# Side-chain requirements for a nanobody against a Mycolicibacterium helix-turn-helix protein

The target is a DNA-binding helix-turn-helix protein from Mycolicibacterium, or possibly one domain of it. The site is a largely helical surface where acidic side chains lie alongside aliphatic ones.

Target sequence: MATLAIDRLTEAEAARVASLEELKAILVDAENRDVKREEFSELFALSIRVLELDQESAAKLFKTSRPTISRWAAGLSAPHILGRPAVFRALRKVANDRLRQHTASVVDASA

Starting nanobody: QVQLVESGGGLVQPGRSLRLSCAASGYTFTIVRMAWYRQAPGKQRELVASITRSGKTVYADSVKGRFTISRDNGKNTVYLQMNSLKPEDTAVYYCNVDFYDYWGQGTQVTVSS

Predicted starting complex, target first:
């Protein structure tokens, strides 16, 4: 029961985990350097998509409005340059939470 | 919807080089991340290398120092220069953009004596 079905789920889960780990590495790097507006918007939009954050959830996370989230993702605006590291750090924390949920889900599926 | 066409694979002897390319088309937005994955028979697909639009790269430990990813943003094309090829590099190589779950036919790389 567990071995073959878990192996297939493990392959899909491994791909998902690898994607989250890569996004996390990108975000750790971005958190520790000056990220100009164009790159900020690209990384922000990528993160929103990969983490599946809808506009409402992102607005709550960043204590801002849904229109502001849309403008950041579209490259029409960005937070002040001093605030960009905190945005990347928060997105990295979400990626970590997804990784923990993935591990917990695998353990629960084995029960 | 993005369309991806991989090319440049082949049969080569150990120690030789190959250069893979992948052209992305069918889109109107900037592609932030482009990547190469590979899958050997009986193994899981694994990340080989990725590159962002700004040029930040990630490499699998098994290919560091031997493989170099690059991209041409004007052509939305990603390249993988594979030097010092080993039999364990034998796999189908796939390109990927922005973490989408799109996997075409890929391009076969076979490293054998």
């Amino acid at each position: 029961m567990a071995t073959l079905a878990i192996d297939r789920l493990t392959e899909a889960e491994a791909a998902r985990v690898a994607s989250l780990e890569e996004l996390k590495a990108i975000l750790v790097d971005a958190e520790n350097r000056d990220v100009k507006r164009e790159e900020f918007s690209e990384l922000f939009a990528l993160s929103i998509r990969v983490l599946e954050l809808d506009q409402e959830s992102a607005a709550k996370l960043f204590k801002t409005s849904r229109p502001t989230i849309s403008r950041w993702a579209a490259g029409l605006s960005a937070p002040h340059i001093l605030g960009r590291p905190a945005v990347f750090r928060a997105l990295r924390k979400v990626a970590n939470d997804r990784l923990r949920q993935h591990t917990a889900s695998v353990v629960d599926a084995s029960a | 919807q993005v369309q991806l066409v991989e090319s440049g694979g082949g049969l080569v002897q150990p120690g030789r080089s190959l250069r893979l390319s992948c052209a992305a088309s069918g889109y109107t937005f900037t592609i932030v991340r482009m990547a190469w994955y590979r899958q050997a028979p009986g193994k899981q697909r694994e990340l080989v290398a990725s590159i962002t639009r700004s040029g930040k790269t990630v490499y699998a430990d098994s290919v560091k120092g031997r493989f170099t990813i690059s991209r041409d943003n004007g052509k939305n094309t990603v390249y993988l220069q594979m030097n010092s090829l080993k039999p364990e590099d034998t796999a189908v190589y796939y390109c990927n953009v922005d973490f989408y779950d799109y996997w075409g036919q890929g391009t076969q790389v076979t490293v054998s004596s």

Numbering is sequential along each chain and follows no antibody scheme. All structures and binding outcomes here are computed predictions rather than measurements.

Initially, the binder's CDR1 meets target E22 and E42, while CDR2 reaches target E22, I26, D29, E39 and E42. CDR3 lies against target S19, E22, L46, R49 and V50, and the framework touches target E11 and E22. Each design is made from, and compared with, the best so far, termed the incumbent.

## 1. V32P+Y100G

The prediction for V32P+Y100G is a large impairment of binding. In the incumbent, binder V32 rests against target E42 and binder Y100 against target R49, but the variant cannot be placed reliably. Proline may distort CDR1 and glycine may loosen CDR3, although this design cannot separate the two effects.

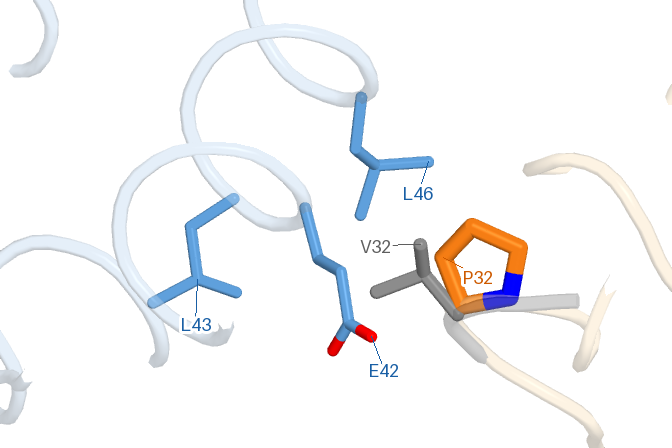
V32P near target E42, L43 and L46, overlaid on the incumbent's pose, with the old side chain gray, the new one orange and target residues blue. In every panel, a dashed line is a polar contact in that particular model; the text follows the consensus of the predictions, so the two can differ.

## 2. D98Y

The substitution modeled here is D98Y, and it appears to impair binding severely. Binder D98 contacts target L46 and makes a backbone hydrogen bond to target R49. No dependable complex emerges with tyrosine, whose ring may be too bulky for this part of CDR3.

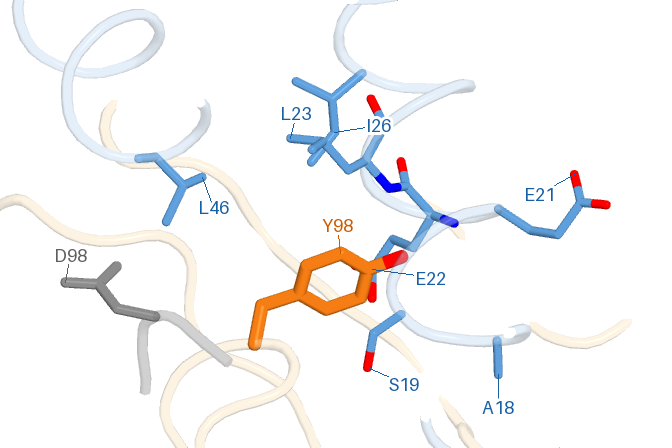
D98Y overlaid on the incumbent's pose, with target residues including S19, E22, I26 and L46.

## 3. D98K

If the binder carries D98K, it is expected to bind far less strongly. The pose becomes uncertain, so the fate of the contacts with target L46 and R49 is unknown. A long, positive side chain plausibly sits poorly beside that arginine.

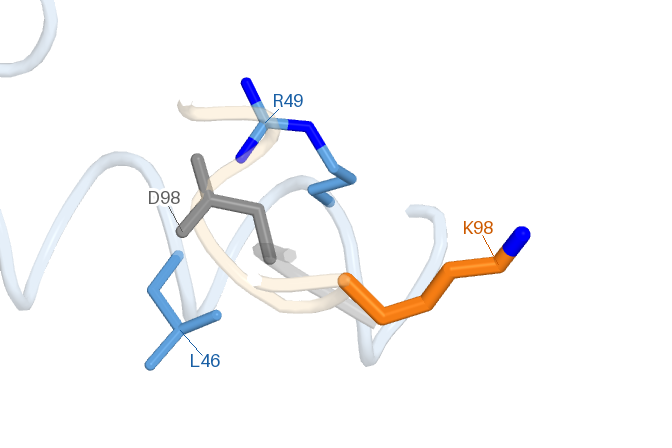
D98K beside target L46 and R49.

## 4. R53K

Relative to the incumbent, R53K is predicted to favor complex formation greatly. The CDR2 arginine forms a salt bridge with target E42, whereas lysine bridges both E38 and E42. Binder V32 also gains contact with target L46, while binder R33 loses its packing against target E22 but keeps the salt bridge.

Since the charge is unchanged, the benefit probably comes from geometry, with lysine's compact ammonium group fitting between two carboxylates. R53K is carried forward.

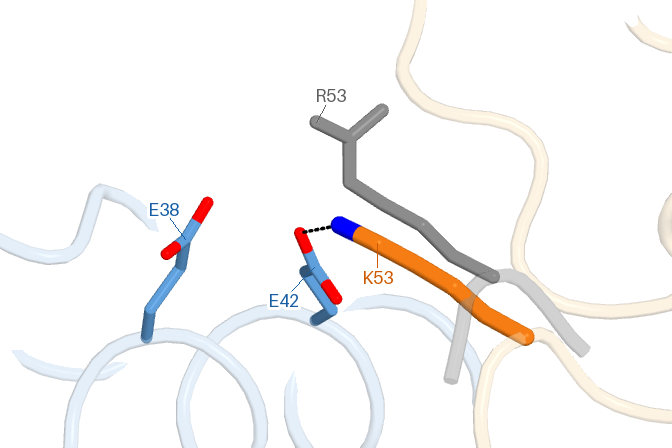
R53K with target E38 and E42.

## 5. Y100V

Once Y100V is introduced, the modeled binder holds the target much more loosely. Tyrosine lies against target R49, which valine only grazes. The pose shifts, and binder L47 leaves target E22. A new salt bridge from binder D98 to target R49 does not compensate, suggesting that the ring's broad contact with the arginine helps orient the binder.

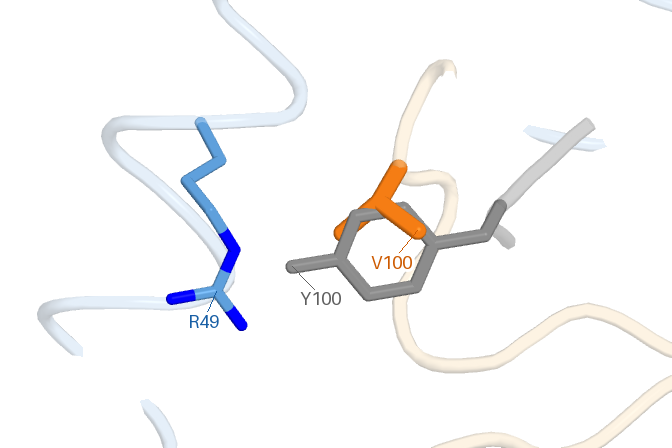
Y100V beside target R49.

## 6. D98M

For D98M, the computed outcome is a severe loss of binding. The aspartate's contacts with target L46 and R49 give way to an unresolved arrangement. Methionine is neither aromatic nor positive, so the feature it shares with tyrosine and lysine, greater length, may be the problem.

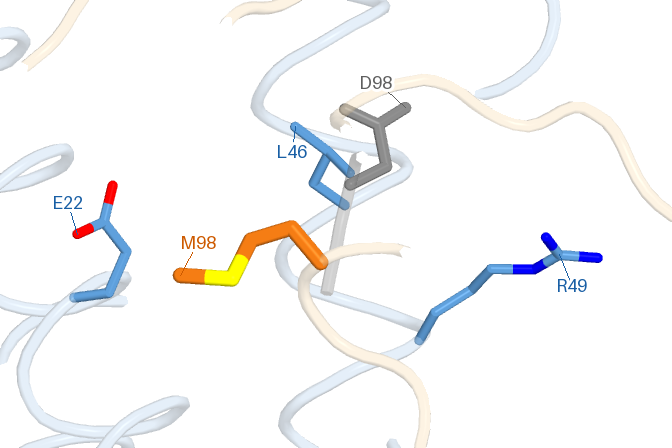
D98M with target E22, L46 and R49.

## 7. D98L+F99H

This design models D98L+F99H, which appears to weaken binding greatly. In the incumbent, binder D98 meets target L46 and R49, and binder F99 nestles among target S19, E22, L46 and V50. The variant has no trustworthy pose. Histidine brings polarity to a partly hydrophobic patch and leucine removes a polar group beside it, so either could be responsible.

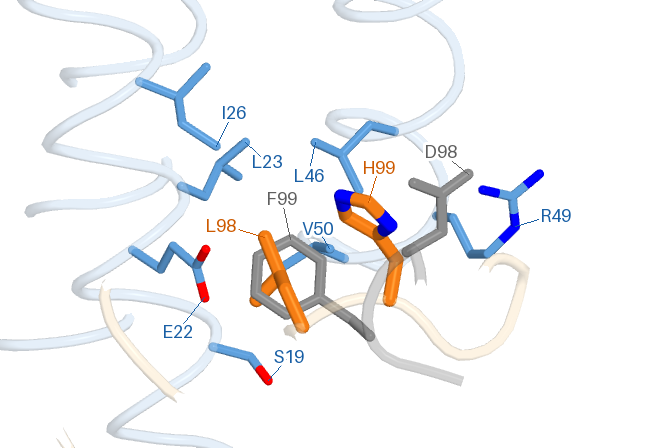
D98L+F99H among target residues including S19, E22, L46, R49 and V50.

## 8. F99Y

If F99Y is made, the binder is predicted to bind much less strongly. Phenylalanine fits against target S19, E22, L46 and V50, yet adding a single hydroxyl leaves the complex poorly defined. The site may lack room for that group, or a partner to repay the cost of stripping away its water.

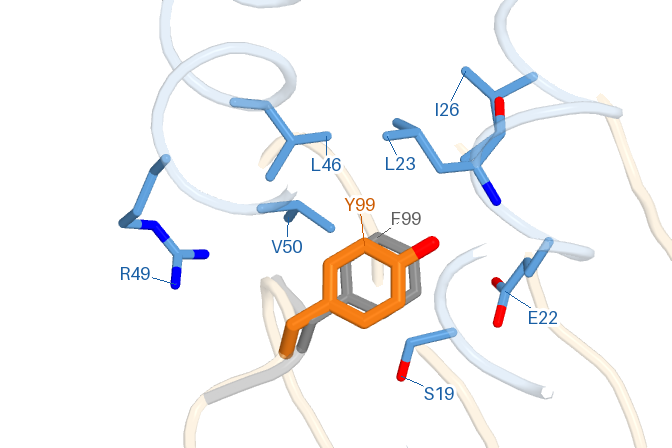
F99Y overlaid on the incumbent's pose, near target S19, E22, L46 and V50.

## 9. K56F

Compared with the incumbent, K56F seems to favor the modeled complex. Lysine at this CDR2 position touches target D29 without forming a salt bridge. Phenylalanine keeps that contact and adds target A25 and I26, so covering nonpolar surface is apparently worth more here than a positive charge near the aspartate. K56F joins R53K in the incumbent.

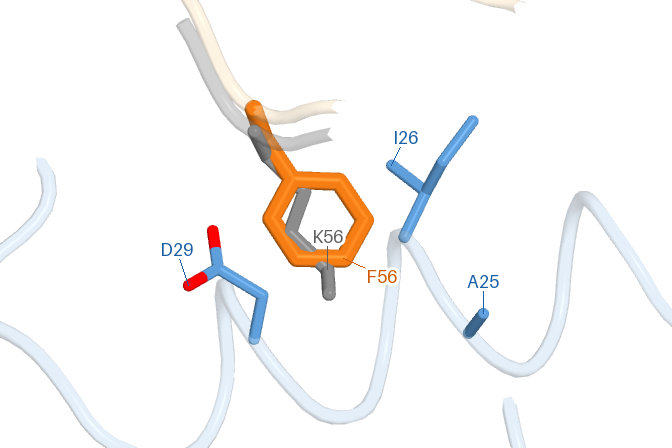
K56F with target A25, I26 and D29.

## 10. F99V

With F99V in place, predicted binding is far looser. Valine retains target L46 but no longer reaches S19, E22 or V50. The pose shifts, and the backbone hydrogen bond to target R49 passes from binder D98 to V99. Hydrophobicity alone seems insufficient without the reach of the ring.

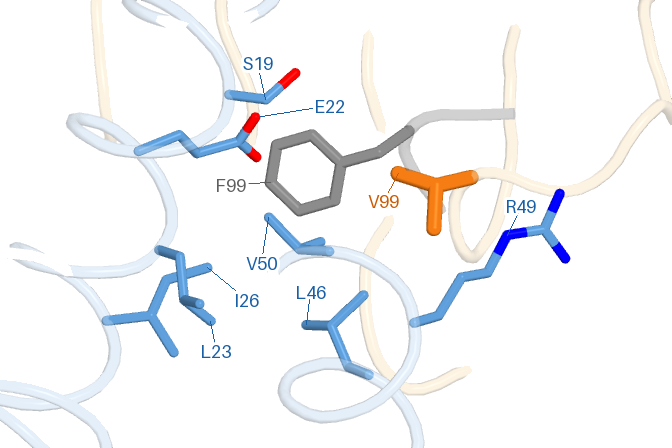
F99V among target residues including S19, E22, L46, R49 and V50.

## 11. F99Y

The prediction for F99Y, now on the incumbent containing K56F, is again a large impairment. Phenylalanine's seat among target S19, E22, L46 and V50 is replaced by no reliable arrangement. The added CDR2 contacts apparently cannot offset the hydroxyl.

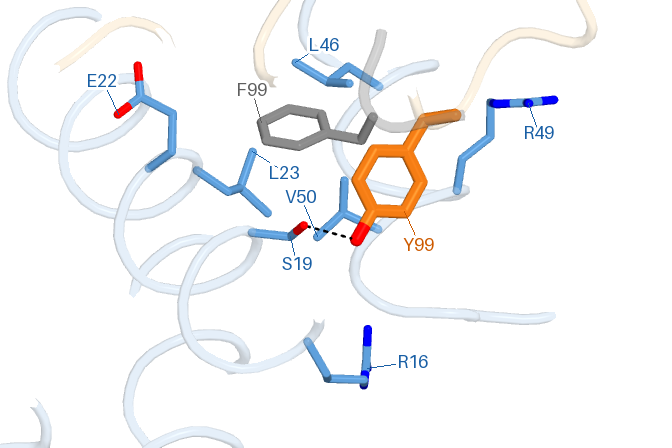
F99Y with target residues including R16, S19, E22, L46 and V50.

## 12. T52I+D98N

What is modeled here is T52I+D98N, and it appears to enhance binding. Binder I52 contacts target I26 as threonine does, and binder N98 preserves the contact with target L46 and the backbone hydrogen bond to R49. Binder S50 gains packing against target E22, while binder V32 loses target L46 and binder S54 loses its hydrogen bond to target E39.

These contacts do not clearly explain the gain. Isoleucine may better match the nonpolar target I26, and asparagine keeps aspartate's size and polar character, but neither can be credited alone. Both are carried forward.

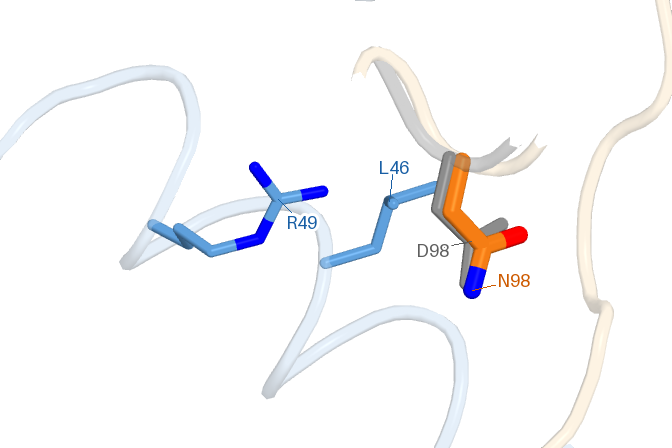
D98N beside target L46 and R49.

## 13. R33S

If the binder receives R33S, it is expected to bind less strongly. Its CDR1 arginine forms a salt bridge with target E22, whereas serine only brushes E22 and L46. Binder Y37 gains a hydrogen bond to target E22, binder Q44 gains one to the backbone of target L9, and binder F99 reaches target L23. Together these seem not to replace the charge pair.

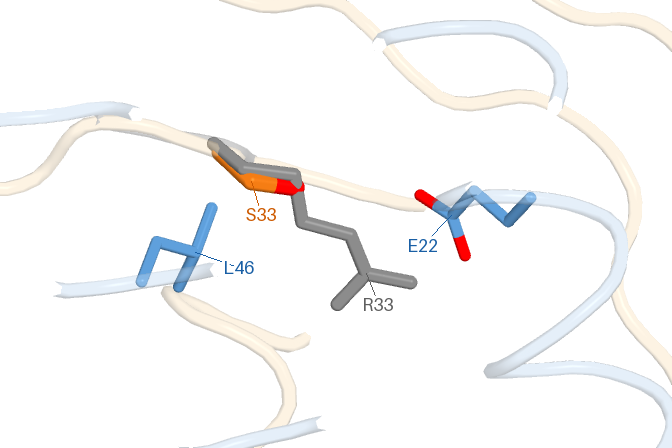
Binder R33S with target E22 and L46.

## 14. I52V

Relative to the incumbent, I52V is predicted to disfavor complex formation. Valine touches target E22 instead of I26, and binder S50 loses its packing against target E22. Isoleucine's extra carbon probably helps fill the space beside target I26, though this comparison does not isolate the earlier change from threonine.

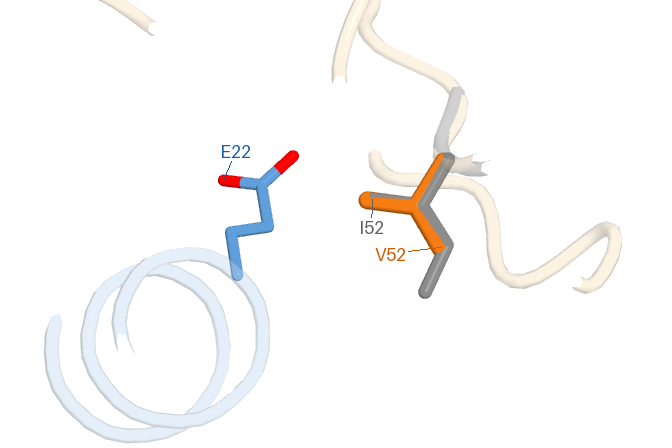
I52V near target E22, with the incumbent overlaid on the new pose.

## 15. F99G

Once F99G is made, the binder is computed to bind much more loosely. Glycine offers only a backbone hydrogen bond to target R49, and all the ring's contacts disappear. Binder N98 and S50 also stop packing against target L46 and E22, respectively, although binder R33 regains packing on that glutamate. The ring may therefore support its neighbors as well as fill its own site.

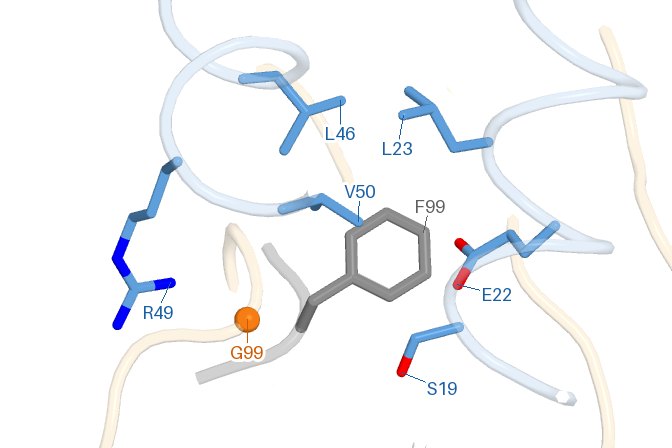
F99G among target S19, E22, L23, L46, R49 and V50.

## 16. F56P

For F56P, the predicted result is impaired binding. Proline keeps target D29 but gives up A25 and I26, and binder S54 loses a hydrogen bond to target R33. Reduced nonpolar coverage is a likely cause, perhaps compounded by proline's constraint on the CDR2 backbone.

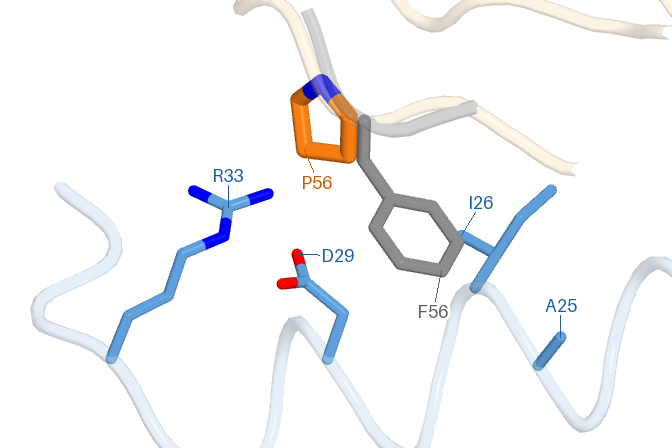
F56P with target A25, I26, D29 and R33.

## What the target asks of a binder

The best overall is design 12, which carries T52I+R53K+K56F+D98N. Its interface is modeled with confidence, and it is predicted to bind far better than the starting nanobody.

Final sequence: QVQLVESGGGLVQPGRSLRLSCAASGYTFTIVRMAWYRQAPGKQRELVASIIKSGFTVYADSVKGRFTISRDNGKNTVYLQMNSLKPEDTAVYYCNVNFYDYWGQGTQVTVSS

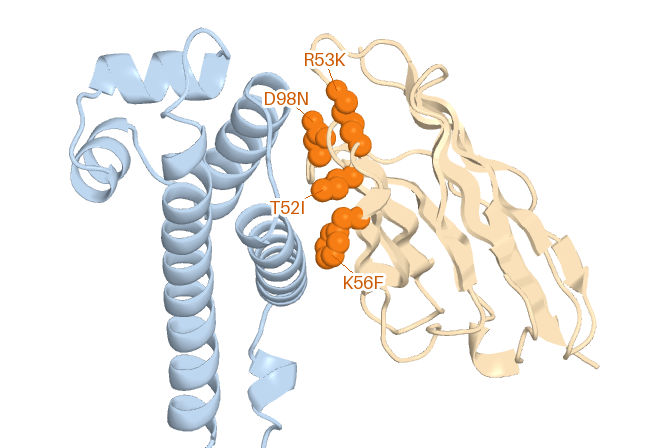
The final complex, with the target pale blue, the binder pale orange and the side chains of T52I+R53K+K56F+D98N as orange spheres.

The predictions favor positive charge where it forms salt bridges: binder K53 with target E38 and E42, and binder R33 with target E22. Around target A25 and I26 they favor nonpolar bulk, with phenylalanine at binder position 56 and isoleucine over valine at 52.

In CDR3, they favor a short polar residue, asparagine or aspartate, at 98, phenylalanine at 99 against target S19, E22, L46 and V50, and tyrosine at 100 against target R49. They argue against long or bulky residues at binder position 98, a hydroxyl or smaller side chain at 99, shortening at 33 or 100, and proline at 56. Proline at binder position 32 remains suspect, having been tried only in combination.